The target is an RNA-binding protein from Nitrosopumilaceae, possibly a single domain of it.

Target sequence: MCRMKIIIKNGESIKEYHDASDVSVLPKSKLVRTFTEDGSLIEEFKLLDKKITLDDDLENDETEIVVTLDVTK

Starting antibody Fv, with residues numbered sequentially along each chain: VH: EVQLVESGGGLVQPGGSLRLSCAASGFTSSKNFTHWVRQAPGKGLEWVASIFTKEALTYYADSVKGRFTISADTSKNTAYLQMNSLRAEDTAVYYCARRDFDTKPDYWGQGTLVTVSS VL: DIQMTQSPSSLSASVGDRVTITCRASQSISNNLAWYQQKPGKAPKLLIYSASSLQSGVPSRFSGSRSGTDFTLTISSLQPEDFATYYCQQDRQAPLTFGQGTKVEIK

In silico complex, binder last:
Amino acid sequence: MCRMKIIIKNGESIKEYHDASDVSVLPKSKLVRTFTEDGSLIEEFKLLDKKITLDDDLENDETEIVVTLDVTK
Amino acid sequence: EVQLVESGGGLVQPGGSLRLSCAASGFTSSKNFTHWVRQAPGKGLEWVASIFTKEALTYYADSVKGRFTISADTSKNTAYLQMNSLRAEDTAVYYCARRDFDTKPDYWGQGTLVTVSS
Amino acid sequence: DIQMTQSPSSLSASVGDRVTITCRASQSISNNLAWYQQKPGKAPKLLIYSASSLQSGVPSRFSGSRSGTDFTLTISSLQPEDFATYYCQQDRQAPLTFGQGTKVEIK
Repeated sequence: MCRMKIIIKNGESIKEYHDASDVSVLPKSKLVRTFTEDGSLIEEFKLLDKKITLDDDLENDETEIVVTLDVTK
Repeated sequence: EVQLVESGGGLVQPGGSLRLSCAASGFTSSKNFTHWVRQAPGKGLEWVASIFTKEALTYYADSVKGRFTISADTSKNTAYLQMNSLRAEDTAVYYCARRDFDTKPDYWGQGTLVTVSS
Repeated sequence: DIQMTQSPSSLSASVGDRVTITCRASQSISNNLAWYQQKPGKAPKLLIYSASSLQSGVPSRFSGSRSGTDFTLTISSLQPEDFATYYCQQDRQAPLTFGQGTKVEIK
């Protein structure tokens, strides 16, 4: 079982997203977009860096995937 | 039954190019980490590149940045390593490894030999 | 980057010995550590994943444990087929990093 969290860091601003449908990552274009629940674009960022970490949780037989995106406008 | 099969290795001159393939079968998840790991003759294991396929996020060892490109074709369940500007120190057996998720262990192929020699 | 410091680099042992190999991570990697066995001319074979989970088909004489950033592979009673090189590997984050290896040789 797996769950995913996306963290967008814009300078000191940090926002977490637990629903991947709210964030679109376009690595070739170096873009990150955030959306409202109904699919409207909220913001577009330039992608500066990305990091993926895995956390194997033996108690819950689960892995958490954390995608951290360093961005700018 | 899971299986990874590498192909595309061979003999190439310095400065040349090769493309390695890693064909996967028996995997069911669209989310996976796929890695290339190499082993020079008589040496230990060295990570080369990774791709997180859903988001197409890629990572490279410093020794290969700018020369190698990892990619994936999810419709063919295949990952690739495009190797350009090859050097003698790139000579190694290249393995692919894949983790189809959180709780599944990594699976490895049997390797493909790349020899970079004049 | 996360460095994996594996020890010893080699050891000599007899069939039936208890063998212990350690890896230390330079920072927390949670349980994201695997142990591999490799024989000459062969691909690495996974023994332990997630620090302590035994891979299917691997004999129960192999076990893994974690204390903080220190990880241990134990072979409770060494068998003739266990003479090989062993590697630890963290899969917490890229760059994925391996220990330097431990060659287990017949005494």

Every structure and outcome here is a computational prediction, with no assay behind it.

## Variant 1: VL N32A

Problem: If VL N32A is made in CDR-L1, does predicted binding suffer?

Solution: Yes, severely. Asn32 rests against target Leu54, Asp55 and Asp56, hydrogen-bonding to both the backbone and side chain of Asp56. With alanine, the antibody cannot be placed reliably, which suggests that the amide anchors it to this acidic strand. The starting design remains the current lead.

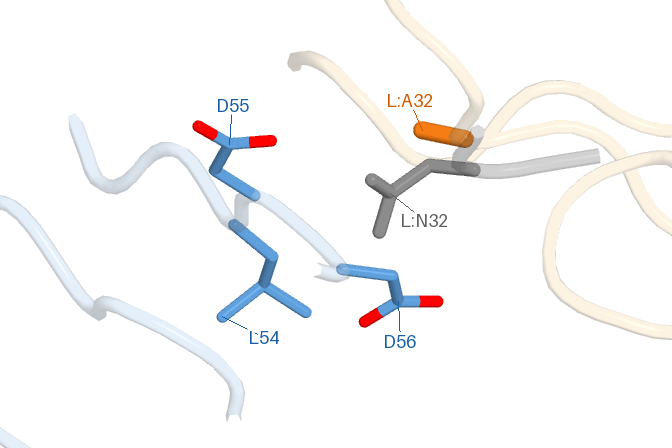
VL N32A overlaid on the earlier pose near target Leu54, Asp55 and Asp56, with the old side chain gray, the new one orange and target residues blue. Dashes in these pictures mark polar contacts in a single prediction; the description keeps to bonds found in a majority of the models.

## Variant 2: VH K31F

Problem: Is VH K31F, in CDR-H1, favourable or unfavourable for predicted binding?

Solution: Favourable, and it is carried forward. Lys31 only grazes target Met4, and Phe31 has no consistent contact here, so any benefit may be indirect. VH Phe33 picks up target Ile65, VH Phe52 shifts from Ile65 to Val67, and VH Lys54 settles against Met4.

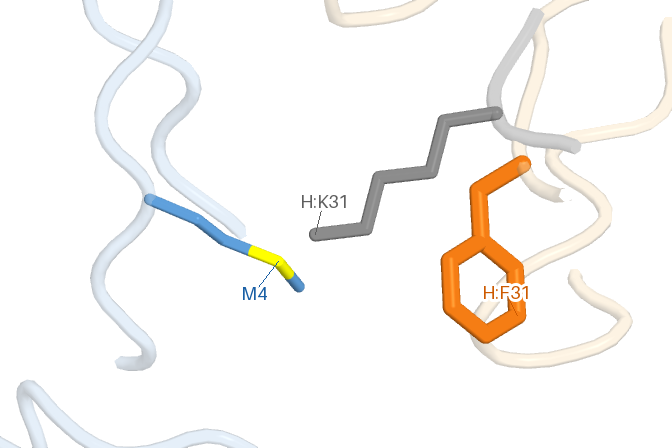
VH K31F beside target Met4.

## Variant 3: VH R99L

Problem: What verdict would you give VH R99L, in CDR-H3?

Solution: Strongly unfavourable; predicted binding drops sharply. Arg99 forms a salt bridge with target Asp56 and a hydrogen bond with Thr63. Leucine's side chain can make neither, which probably explains why no dependable binding arrangement emerges. Arg99 stays.

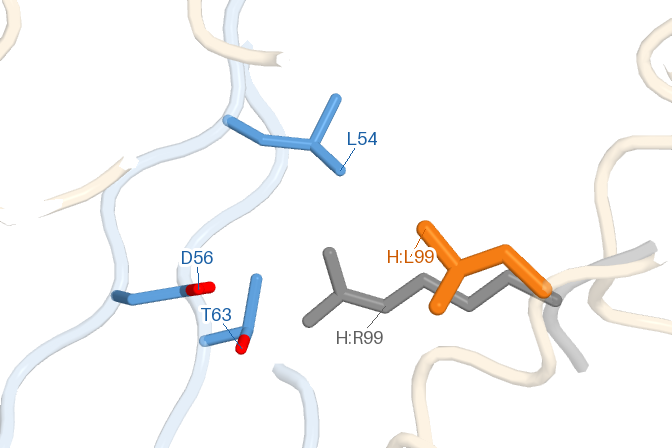
VH R99L overlaid on the earlier pose near target Leu54, Asp56 and Thr63.

## Variant 4: VH E55N

Problem: Would VH E55N, in CDR-H2, harm predicted binding?

Solution: Yes, and the variant is dropped. Glu55 lies against target Met4, whereas the shorter asparagine only brushes Met4, Val25 and Pro27. VH Phe33 also loses target Ile65, and VH Phe101 trades Met4 for Leu54. A small polar group seems to cover this nonpolar surface poorly.

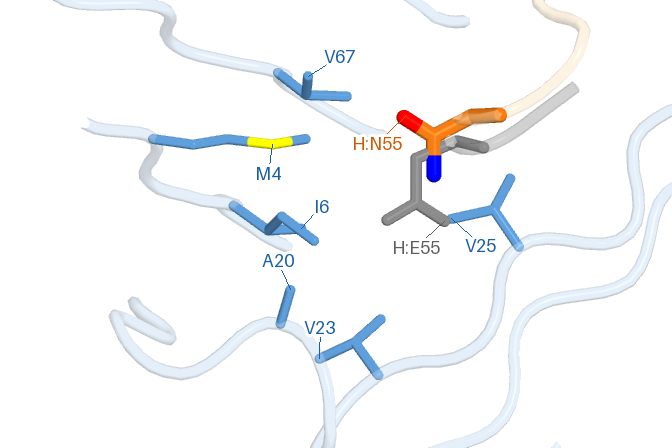
VH E55N near target Met4, Ile6, Val25 and Val67.

## Variant 5: VH Y59F

Problem: State whether VH Y59F, in CDR-H2, is expected to be favourable or unfavourable for binding.

Solution: Favourable, so it joins the current lead. Tyr59 hydrogen-bonds to the backbone of target Ile52 in the starting design, but after K31F it simply lies against Lys50 and Ile52. Phenylalanine keeps that packing and adds Lys51, while target Ile65 passes from VH Phe33 back to Phe52. Shedding a hydroxyl with no target partner may let the ring sit better.

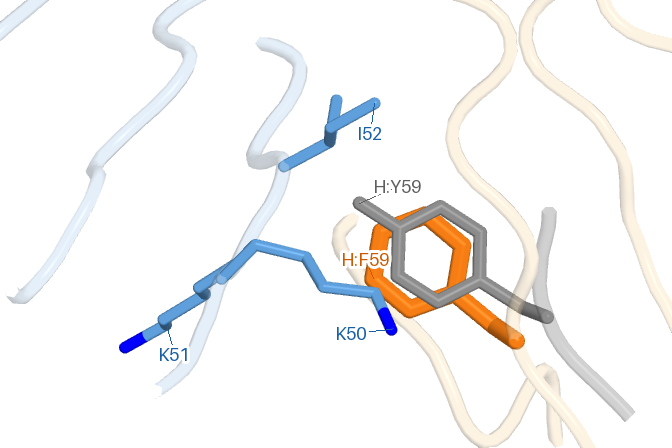
VH Y59F beside target Lys50, Lys51 and Ile52.

## Variant 6: VH R99N

Problem: How would you judge VH R99N for binding the target?

Solution: Very unfavourable; modelled binding falls steeply. Asparagine is polar but short and uncharged, and nothing replaces arginine's links to target Asp56 and Thr63. VH Phe52 and Leu57 also lose target Ile52. Polarity alone appears insufficient in this CDR-H3 position, so Arg99 is retained.

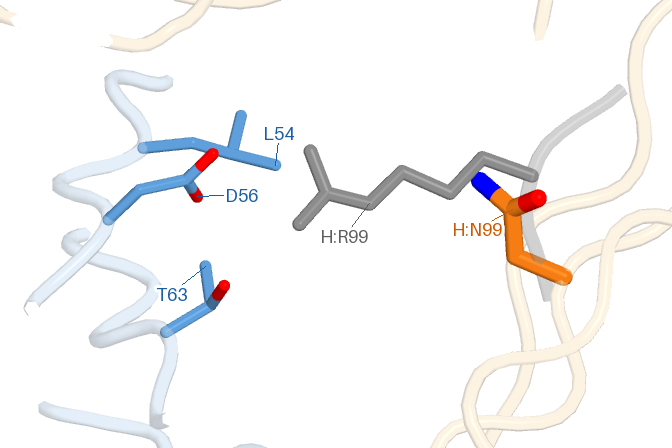
VH R99N near target Leu54, Asp56 and Thr63.

## Variant 7: VL S50Y

Problem: If VL S50Y is made in CDR-L2, does predicted binding suffer?

Solution: Yes, greatly, and it is discarded. Ser50 sits against target Asp56 and hydrogen-bonds to its side chain. Tyrosine bonds to the backbone instead and reaches Leu58, while VL Ser30 and Asn31 lose their hydrogen bonds to target Asp55 and Asp56. The ring may be crowding out CDR-L1.

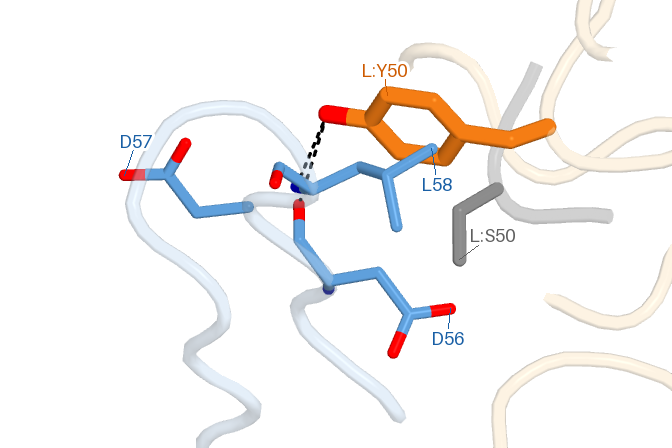
VL S50Y beside target Asp56, Asp57 and Leu58.

## Variant 8: VL S50A

Problem: Is VL S50A favourable or unfavourable for predicted binding?

Solution: Unfavourable, though less so than tyrosine. Alanine touches target Leu58 but gives up serine's hydrogen bond to Asp56, and VL Asn31 again loses the Asp56 backbone. Small size is apparently not enough: the hydroxyl seems to matter too. Ser50 stays.

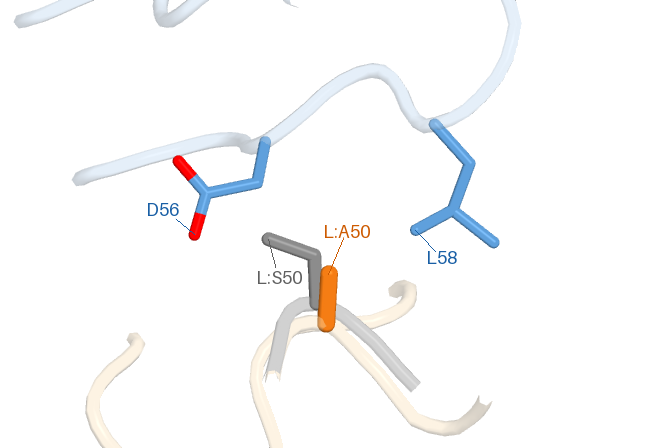
VL S50A beside target Asp56 and Leu58.

## Variant 9: VH K104Q

Problem: What verdict would you give VH K104Q, in CDR-H3?

Solution: Strongly unfavourable; predicted binding goes far down. In the current lead, Lys104 makes a salt bridge to target Asp61 and a hydrogen bond to Thr63. With glutamine, the position of the whole antibody becomes uncertain. The lost charge may contribute in this setting, but there are no new contacts to check that against. Lysine is kept.

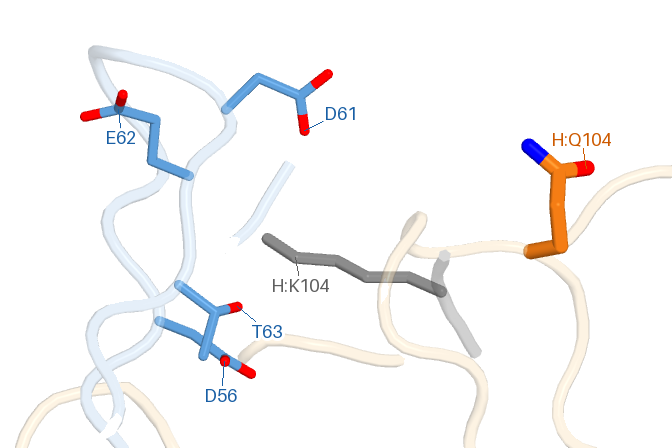
VH K104Q overlaid on the earlier pose near target Asp56, Asp61, Glu62 and Thr63.

## Variant 10: VH E55F

Problem: Would VH E55F harm predicted binding?

Solution: No, binding is expected to improve, and this variant becomes the current lead. Where glutamate meets only target Met4, phenylalanine lies across Ile6, Val25 and Val67. Taken with the asparagine result, this suggests that CDR-H2 faces a hydrophobic patch here that rewards a large nonpolar side chain.

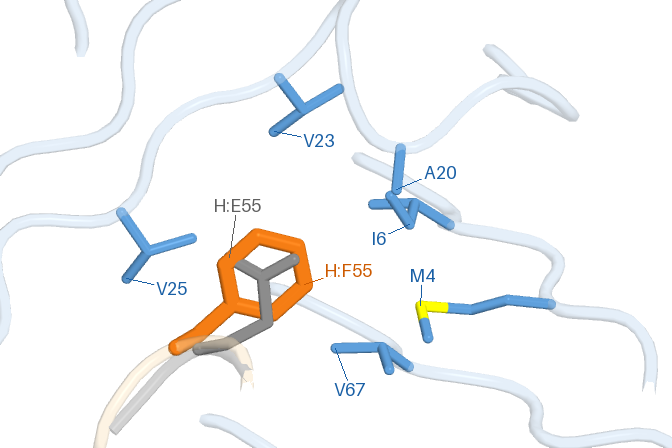
VH E55F near target Met4, Ile6, Val25 and Val67.

## Variant 11: VH K104L

Problem: State whether VH K104L is expected to be favourable or unfavourable for binding.

Solution: Neither; it looks neutral, and the current lead stands. Lys104 now rests on target Asp61 without a salt bridge and hydrogen-bonds to Thr63 and the Glu62 backbone. Leucine merely skims Thr63, so charge is evidently not always needed here. The contacts do not explain the contrast with glutamine, though Phe55, absent then, may make the interface more forgiving.

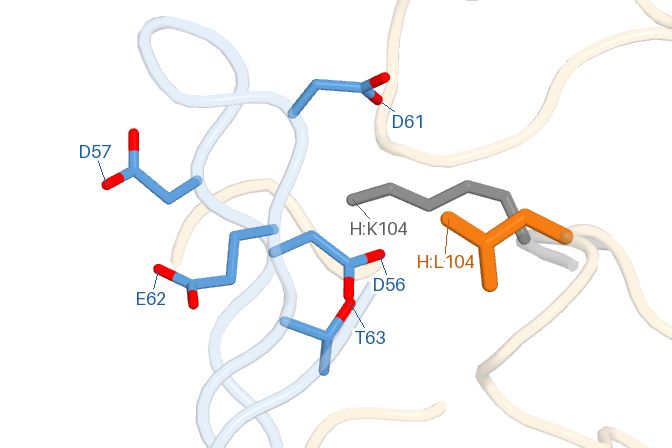
VH K104L near target Asp61, Glu62 and Thr63.

## Variant 12: VH F101P

Problem: How would you judge VH F101P, in CDR-H3?

Solution: Neutral; computed binding is about flat. Phe101 contacts target Cys2, Leu54, Thr63 and Ile65 and makes a backbone hydrogen bond with Met1. Proline keeps only Cys2, but VH Phe33 takes up Leu54 and Ile65, which may compensate. The substitution is not adopted.

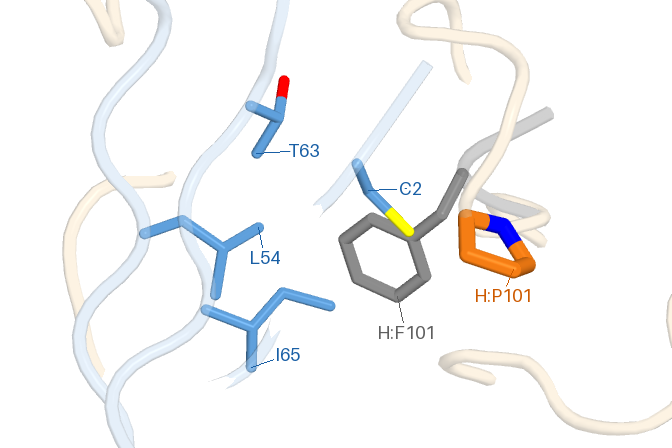
VH F101P near target Cys2, Leu54, Thr63 and Ile65.

## Variant 13: VH R99N with Phe55

Problem: If VH R99N is made now that VH Phe55 is present, does predicted binding suffer?

Solution: Yes, though the loss against the current lead is more moderate than before. The salt bridge to target Asp56 and hydrogen bond to Thr63 vanish again, and Asn99 finds no lasting partner. Added hydrophobic packing may soften the loss, but Arg99 is still preferred and stays.

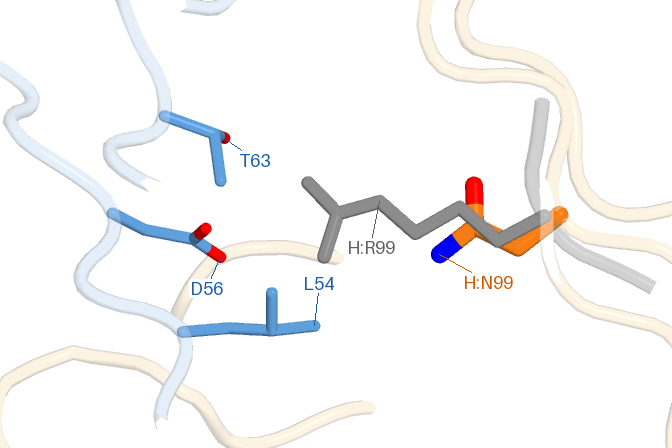
VH R99N near target Leu54, Asp56 and Thr63.

## Variant 14: VH D102N

Problem: Is VH D102N, in CDR-H3, favourable or unfavourable for predicted binding?

Solution: Neither. Asp102 makes only glancing contact with target Met1, and asparagine has no regular contact at all. The charge seems to matter little at this peripheral position, and the current lead is unchanged.

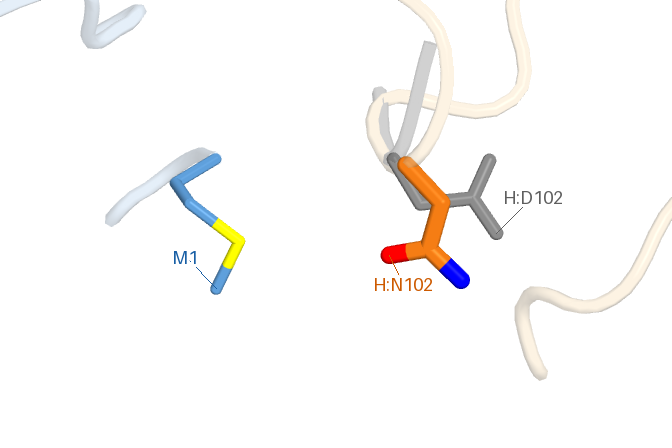
VH D102N near target Met1.

## Variant 15: VH A56E

Problem: What verdict would you give VH A56E, in CDR-H2?

Solution: Neutral; predicted binding hardly moves. Alanine and glutamate both just reach Pro27, in a target loop. The added carboxylate gains no partner and probably faces solvent. Ala56 remains.

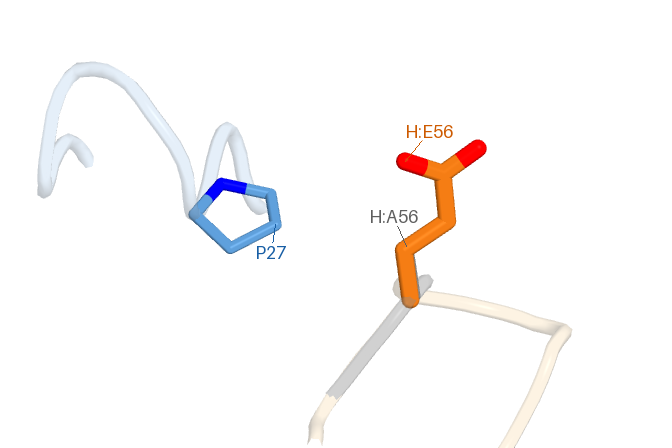
VH A56E near target Pro27.

## Variant 16: VL S53R

Problem: Would VL S53R, in CDR-L2, harm predicted binding?

Solution: No, it holds steady. Serine scarcely meets target Leu58, while arginine lies against it and hydrogen-bonds to its backbone. However, arginine forms no salt bridge, and VH Lys104 loses its bond to the target Glu62 backbone, so gains and losses may cancel. Ser53 is kept.

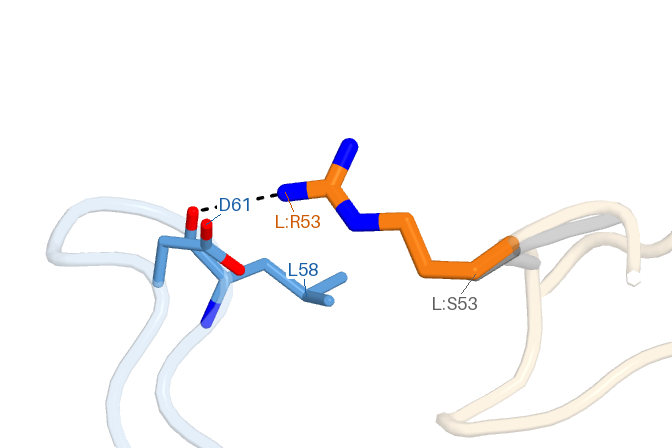
VL S53R near target Leu58 and Asp61.

## Variant 17: VL S30N

Problem: State whether VL S30N, in CDR-L1, is expected to be favourable or unfavourable for binding.

Solution: Neither, and it is not carried forward. Serine and asparagine both hydrogen-bond to target Asp55, so either small donor seems adequate. VL Asn31 loses its bond to the target Asp56 backbone and VH Lys104 exchanges its Thr63 bond for an Asp61 salt bridge, with little net effect.

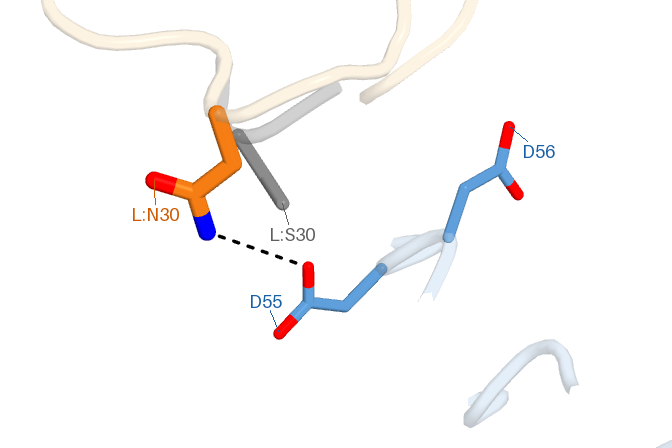
VL S30N beside target Asp55 and Asp56.

## The resulting design

The best design carries VH K31F, Y59F and E55F. It is predicted to bind far better than the start, with a confidently modelled interface in which VH Phe31 now packs against target Met4 and Ile65.

Final sequence: VH: EVQLVESGGGLVQPGGSLRLSCAASGFTSSFNFTHWVRQAPGKGLEWVASIFTKFALTFYADSVKGRFTISADTSKNTAYLQMNSLRAEDTAVYYCARRDFDTKPDYWGQGTLVTVSS VL: DIQMTQSPSSLSASVGDRVTITCRASQSISNNLAWYQQKPGKAPKLLIYSASSLQSGVPSRFSGSRSGTDFTLTISSLQPEDFATYYCQQDRQAPLTFGQGTKVEIK

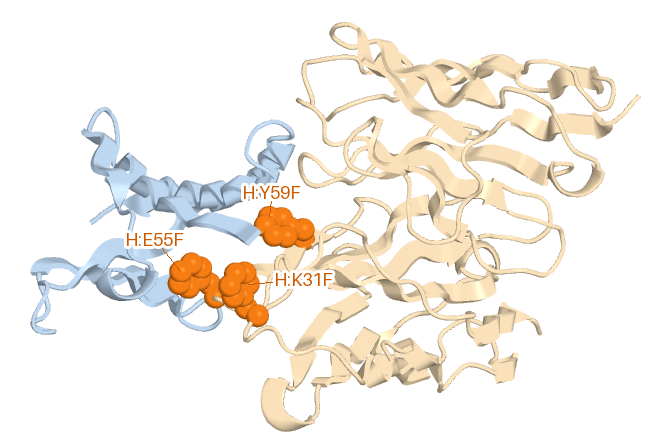
The whole final complex, with the target pale blue, the binder pale orange and side chains that differ from the start shown as orange spheres.

## What this target wants

The predictions favour a binder that serves two surfaces. One is hydrophobic, formed by target Met4, Ile6, Val25, Ile52, Ile65 and Val67. It suits phenylalanine at VH 31, 55 and 59, alongside the existing Phe33, Phe52 and Leu57.

The other is the acidic strand around target Asp55 and Asp56. Here the models favour long, positive arginine at VH 99, asparagine at VL 32 and a small hydroxyl at VL 50, all meeting Asp56. VL 30 offers Asp55 a hydrogen bond from serine or asparagine, and VL Arg92, never varied, adds a salt bridge to it.

The predictions argue against stripping Asp56 of these partners, adding bulk at VL 50 or placing a small polar residue at VH 55. VH 104 calls for caution, since glutamine fares badly in one background while leucine is tolerated in another. The substitutions tried at VH 56, 101 and 102 and VL 53 leave predicted binding about the same.